# An antibody Fv against a RelE/ParE family toxin

The binder covers a largely hydrophobic surface where a helix meets a strand, bordered by polar and charged side chains. This surface belongs to a RelE/ParE family toxin from a *Flavobacterium* type II toxin-antitoxin system. All structures and binding effects here are computed rather than measured, and may be mistaken.

Target sequence: MARRLIWSVESRNSRKNIFDYWNNRNKSKVYSRKQNLLFNTNLKIVVQLPELGKPTFRKDSKFIIISHFEIIYKITPDEIVVLDIWDTRQKPQDFPIK

Starting Fv: VH: QVQLQQPGTDLVKPGASVKLSCKASGYTFTFVPMHWVKQRPGQGLEWIGNIDPKNGKINQNEKFKNKATLTVDKSSSTAYMHLSSLTSEDSAVYYCAINLLNNSYWGQGTTLTVSS VL: DIVMTQSQKFMSTSVGDRVSVTCKASQNVGYELAWYQQKPGQSPKALIYSARYRYSGVPDRFTGSGSGTDFTLTISDVQSEDLTEYFCEQQDSPPYTFGGGTKLEIK

HC and LC mark the binder's heavy and light chains; residues without a chain label are the target's. Numbering is sequential along each chain and follows no antibody scheme.

At the start, HC Leu100 and HC Leu101 of CDR-H3 lie against target Ile45 and Leu52. CDR-H1 meets Gln48, and the light chain covers Lys54 and Ile65.

## The helix and its borders

Step 1 grafts on HC glycine 26 to arginine, HC tyrosine 27 to asparagine and HC leucine 101 to lysine, and the predicted grip loosens greatly. The first two residues only graze Leu49, whereas the leucine nestles among Asn42, Ile45, Val46, Leu52 and Ile64. The variant cannot be placed reliably. Burying a charge in so nonpolar a site is a plausible cause, though that change is not tested alone.

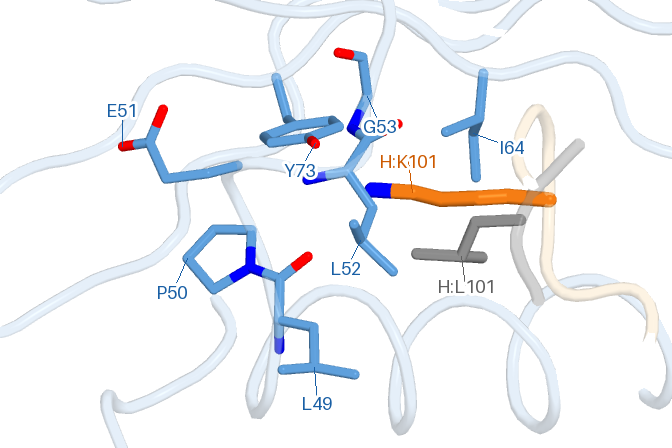
HC leucine 101 to lysine, overlaid on the earlier pose, with the old side chain gray, the new one orange and target residues, including Leu49, Leu52 and Ile64, blue. Only one of the repeated predictions is pictured each time, with dashes for its possible hydrogen bonds; some don't hold up in repeat predictions, and the text doesn't count them.

If the starting binder is given HC threonine 28 to lysine, LC arginine 54 to lysine and LC tyrosine 55 to isoleucine in step 2, it is expected to bind about as before. HC position 28 loses its hydrogen bonds to Gln48, and HC Leu101 leaves Asn42, but LC position 54 keeps its backbone hydrogen bond to target Lys54. The starting design stays.

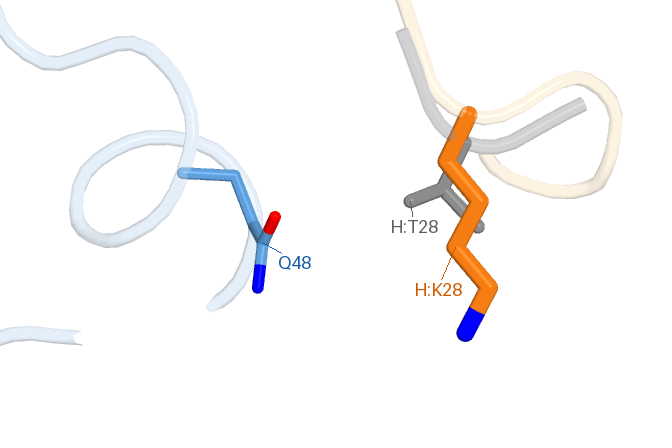
HC threonine 28 to lysine, beside target Gln48.

With HC phenylalanine 29 to leucine, HC aspartate 52 to asparagine and LC glutamate 32 to tyrosine engineered in at step 3, the target is expected to find a looser partner. None of the original residues touches it steadily, and the new tyrosine merely brushes Ser67 and Arg89. The contacts do not explain the loss.

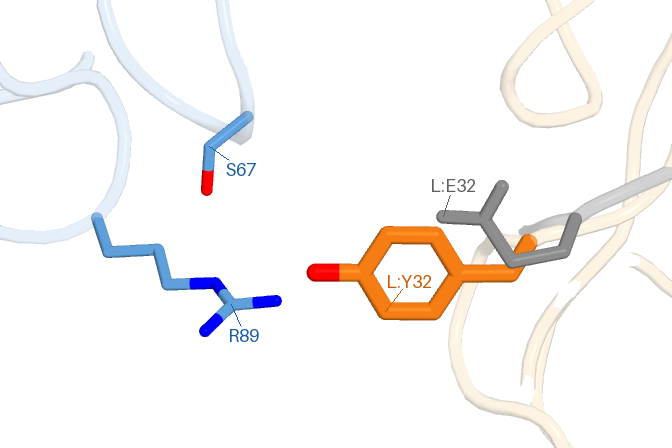
LC glutamate 32 to tyrosine, near target Ser67 and Arg89.

For step 4, LC glycine 30 to aspartate and LC tyrosine 55 to asparagine, the predicted outcome is a gain. Neither new residue holds a lasting contact, the tyrosine's faint touch on Lys54 disappears, and HC Leu101 leaves Leu52, so the reason is unclear. Both changes carry forward into the best design so far.

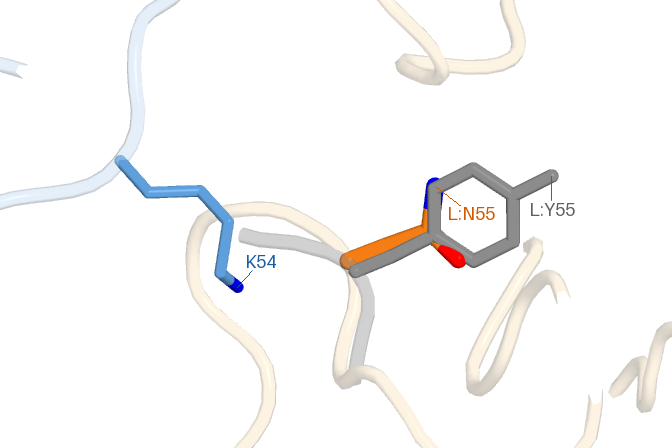
LC tyrosine 55 to asparagine, near target Lys54.

In step 5, HC glycine 26 to arginine and HC leucine 100 to asparagine are predicted to make a far looser binder than the best design so far. No dependable bound structure emerges. The leucine lies against Ile45 and Leu52, which a polar amide should suit poorly. However, the arginine also appears in step 1 and may contribute to both losses.

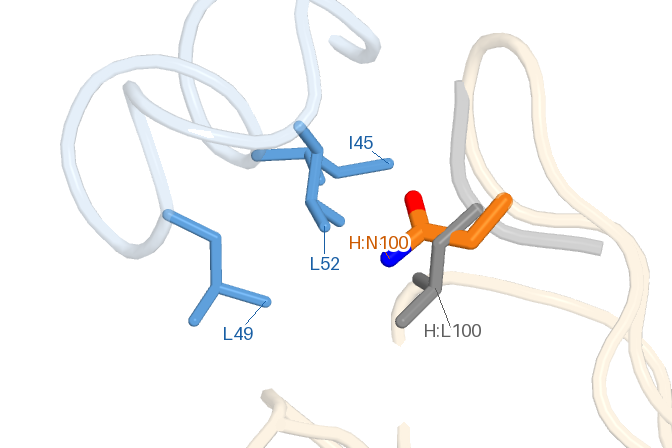
HC leucine 100 to asparagine, overlaid on the earlier pose with target Ile45, Leu49 and Leu52.

## Around Gln48, His68 and Lys54

Step 6 grafts HC threonine 28 to aspartate, HC phenylalanine 31 to leucine and LC tyrosine 31 to isoleucine onto the best design so far, improving its predicted grip. HC Asp28 hydrogen-bonds to Gln48, though the backbone bond goes. HC Leu31 gives up Lys44 but still covers Ile45 and Gln48, and HC Leu101 regains Leu52.

On the light chain, LC Ile31 settles against His68, where the tyrosine had no stable contact, and LC Asp30 now hydrogen-bonds to the same histidine. This new foothold may explain the gain, since histidine offers both a flat face and polar nitrogens. All three changes are kept.

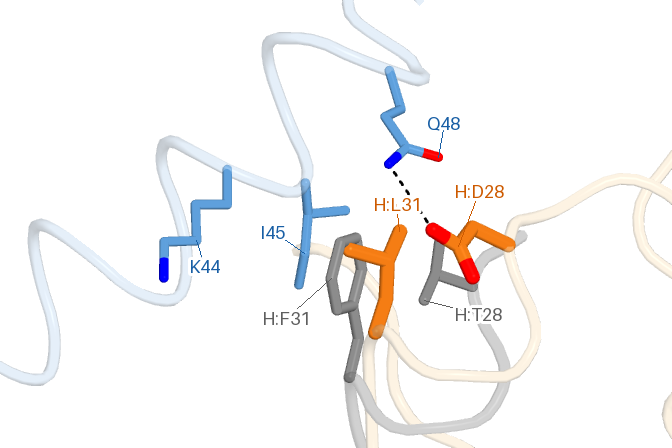
HC phenylalanine 31 to leucine and HC threonine 28 to aspartate, with target Lys44, Ile45 and Gln48.

Given HC methionine 34 to isoleucine, LC tyrosine 49 to threonine and LC asparagine 55 to glutamine in step 7, the binder is predicted to bind better. The tyrosine's contacts with Lys54 and Ile65 vanish, HC Ile34 stays off the target, and LC Gln55 only skims Lys54. Yet LC Arg52 gains a salt bridge to Glu70, LC Tyr53 meets Lys54, and HC Asn102 returns to Ile65. Removing a bulky ring may let these neighbours seat better. This variant becomes the best design so far.

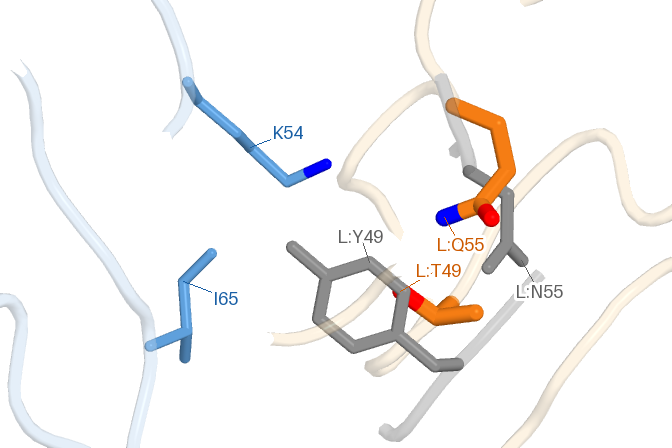
LC tyrosine 49 to threonine and LC asparagine 55 to glutamine, with target Lys54 and Ile65.

If LC glutamate 32 to proline and LC arginine 54 to lysine are introduced, as in step 8, the target is expected to meet a looser partner. The backbone hydrogen bond to target Lys54 goes, as does a light touch on Ser67. Both CDR-H3 leucines lose some packing, and LC Asp30 trades its His68 hydrogen bond for a salt bridge to Arg89. The same lysine keeps the backbone bond in step 2, which casts suspicion on the rigid proline, although the backgrounds differ.

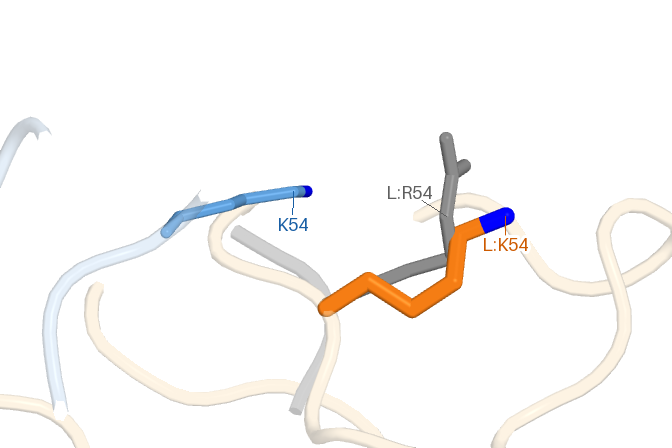
LC arginine 54 to lysine, beside target Lys54.

## The hydrophobic patch and the strand edge

For step 9, HC tyrosine 27 to leucine, HC leucine 31 to tryptophan and HC leucine 100 to methionine, the computed outcome is a large loss. HC position 27 gives up a marginal contact with Leu49, which the tryptophan now reaches. The methionine holds only Ile45, where leucine also covered Leu49 and Leu52. The binder shifts and CDR-L1 leaves His68, perhaps displaced by the added bulk at the helix.

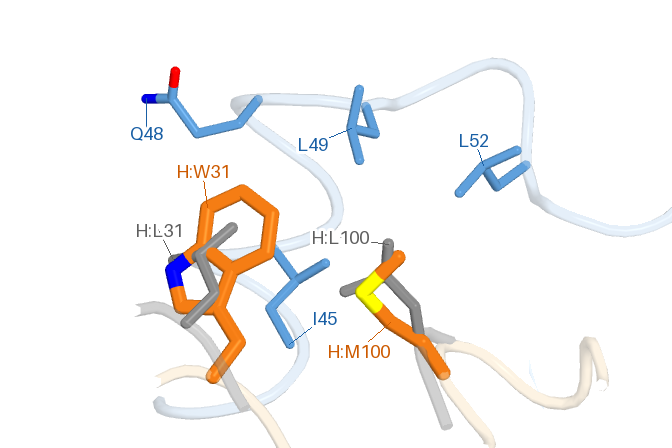
HC leucine 100 to methionine and HC leucine 31 to tryptophan, with target Ile45, Gln48, Leu49 and Leu52.

In step 10, HC asparagine 102 to methionine, HC asparagine 103 to phenylalanine and LC aspartate 30 to leucine are expected to make a much looser binder. The asparagines hydrogen-bond to the backbone of Ile65 and Leu52, respectively. Their replacements lie against those residues and Lys54 but lack the amides, probably leaving backbone groups covered and unpaired. LC Leu30 also abandons His68, and HC Lys54 comes near the like-charged target Lys44.

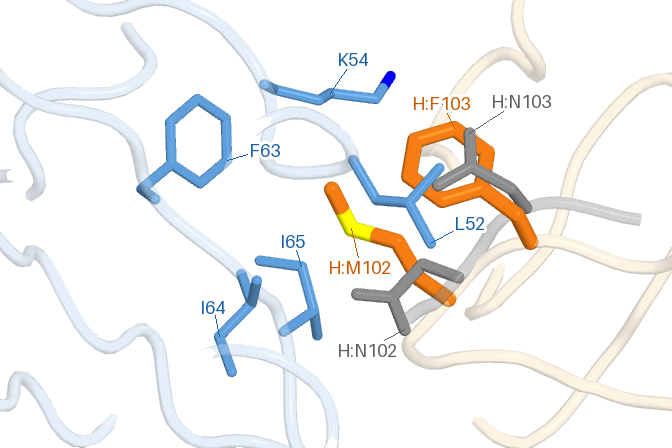
HC asparagine 102 to methionine and HC asparagine 103 to phenylalanine, with target Leu52, Lys54, Ile64 and Ile65.

Grafting on HC glycine 26 to isoleucine, LC tyrosine 53 to proline and LC arginine 54 to phenylalanine in step 11 sharply loosens the modelled grip. The tyrosine spans Lys54, Phe63, Ile65 and Glu70, hydrogen-bonding to the last. Neither the proline nor the isoleucine engages the target, and the phenylalanine only grazes Lys54 and Pro55 without the backbone bond. Stripping CDR-L2 of these contacts is the likeliest cause, though LC Asp30 also moves from His68 to Arg89.

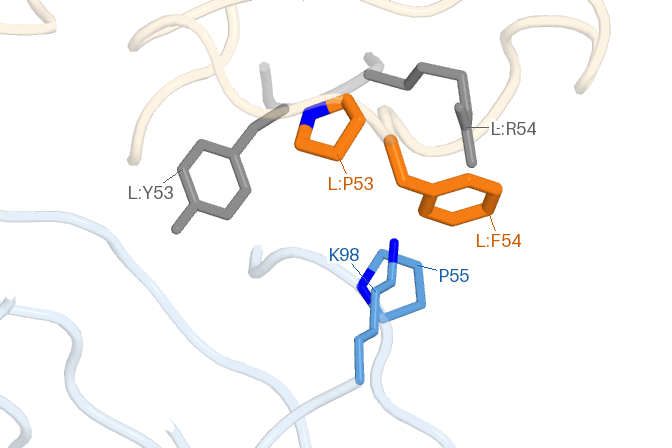
LC tyrosine 53 to proline and LC arginine 54 to phenylalanine, with the old binder overlaid on the new pose near target Pro55 and Lys98.

With HC aspartate 28 to glutamate, HC leucine 100 to valine and LC tyrosine 53 to phenylalanine built in at step 12, the Fv is predicted to be a looser partner. Glutamate rests on Gln48, which the aspartate by now scarcely reaches, but the shorter valine keeps only Leu52. Lacking a hydroxyl, phenylalanine loses the Glu70 hydrogen bond, and it also leaves Phe63. LC Arg54 loses its backbone bond too. These losses apparently outweigh the added contact.

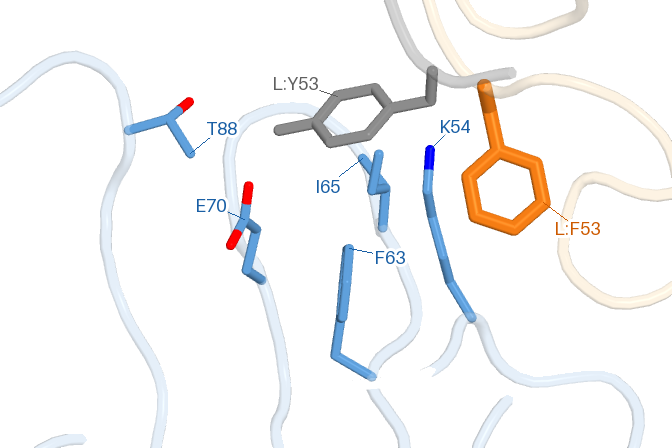
LC tyrosine 53 to phenylalanine, with target Lys54, Phe63, Ile65 and Glu70.

## From CDR-H3 to the His68 loop

For step 13, HC aspartate 28 to asparagine and HC tyrosine 105 to glutamine, the predicted outcome against the best design so far is a large loss. Little changes locally: a faint contact with Gln48 persists and one with Leu52 disappears. Farther off, LC Asp30 turns from His68 to Arg89, and HC Lys54 approaches target Lys44. The tyrosine may support CDR-H3, but the direct contacts do not account for so large an effect.

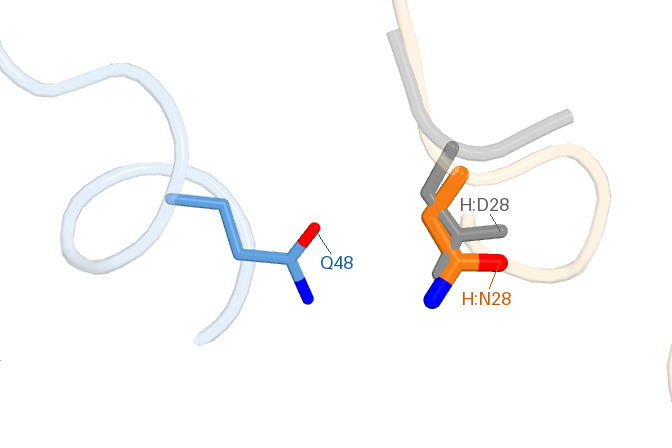
HC aspartate 28 to asparagine, beside target Gln48.

In step 14, HC leucine 100 to isoleucine, HC asparagine 102 to glycine and LC aspartate 30 to tyrosine are predicted to yield a far looser binder. Isoleucine, branched nearer the backbone, misses Ile45. Glycine forfeits both the hydrogen bond and the packing at Ile65, and the tyrosine rests on Arg89 instead of His68. Any of these losses could contribute.

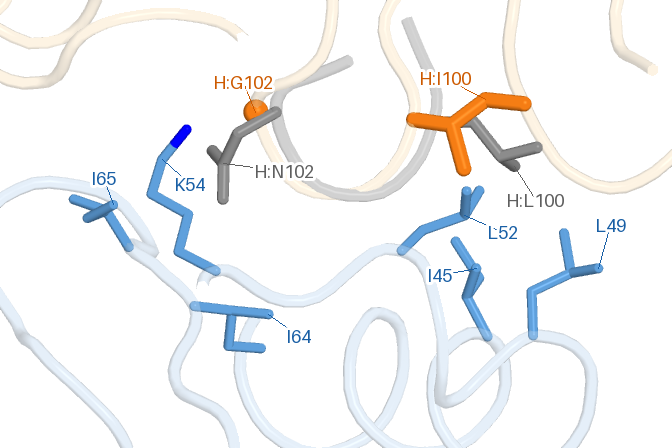
HC leucine 100 to isoleucine and HC asparagine 102 to glycine, with target Ile45, Leu49, Leu52, Lys54 and Ile65.

Step 15 grafts on LC isoleucine 31 to threonine and LC serine 50 to phenylalanine, and the predicted grip loosens. The phenylalanine covers Ile65 and Ser67, where serine hardly reached Ile65. However, the threonine loses His68, and LC Asp30 again switches to Arg89. Extra packing on the strand seems not to repay losing the histidine.

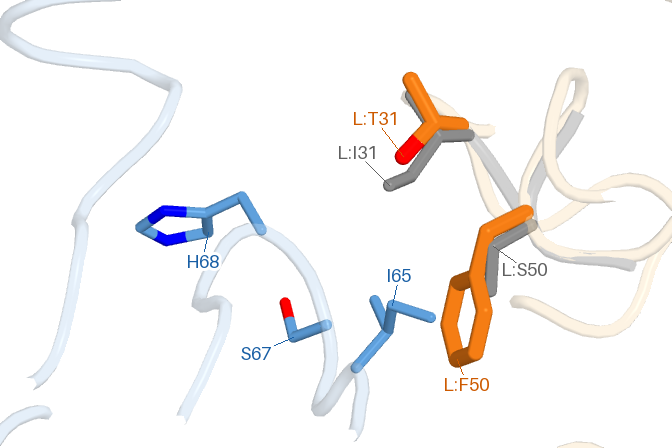
LC serine 50 to phenylalanine and LC isoleucine 31 to threonine, with target Ile65, Ser67 and His68.

## The whole interface

The best design overall comes from step 7 and is predicted to bind far better than the start, with a confidently modelled interface. It carries HC Asp28, HC Leu31, HC Ile34, LC Asp30, LC Ile31, LC Thr49 and LC Gln55.

Final Fv: VH: QVQLQQPGTDLVKPGASVKLSCKASGYDFTLVPIHWVKQRPGQGLEWIGNIDPKNGKINQNEKFKNKATLTVDKSSSTAYMHLSSLTSEDSAVYYCAINLLNNSYWGQGTTLTVSS VL: DIVMTQSQKFMSTSVGDRVSVTCKASQNVDIELAWYQQKPGQSPKALITSARYRQSGVPDRFTGSGSGTDFTLTISDVQSEDLTEYFCEQQDSPPYTFGGGTKLEIK

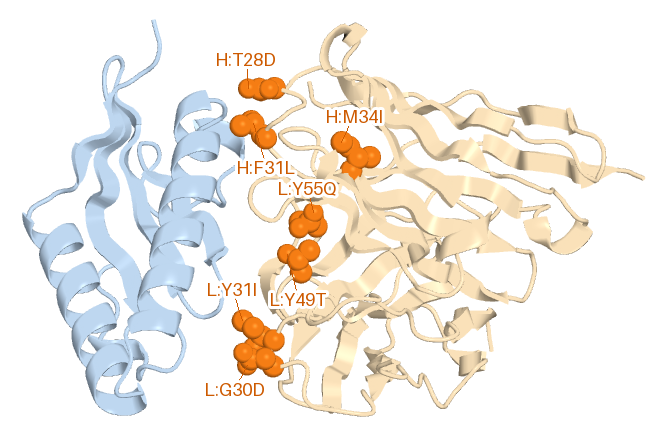
The final complex, with the target pale blue, the binder pale orange and side chains that differ from the start as orange spheres.

Because the changes come in groups, preferences at single positions are inferences. The predictions favor leucines at HC positions 31, 100 and 101 against the patch around Ile45 and Leu52, and asparagines at HC positions 102 and 103 to pair with the target's backbone. They favor LC Asp30 and LC Ile31 on His68, LC Arg52 and LC Tyr53 bonded to Glu70 with the ring across Phe63 and Ile65, and a backbone hydrogen bond between LC Arg54 and target Lys54.

They disfavor charged or polar replacements for the CDR-H3 leucines, and even variants with other nonpolar residues at HC position 100 fare worse. They also weigh against trading hydrogen bonds for hydrophobic bulk, and against giving up His68 for a salt bridge to Arg89.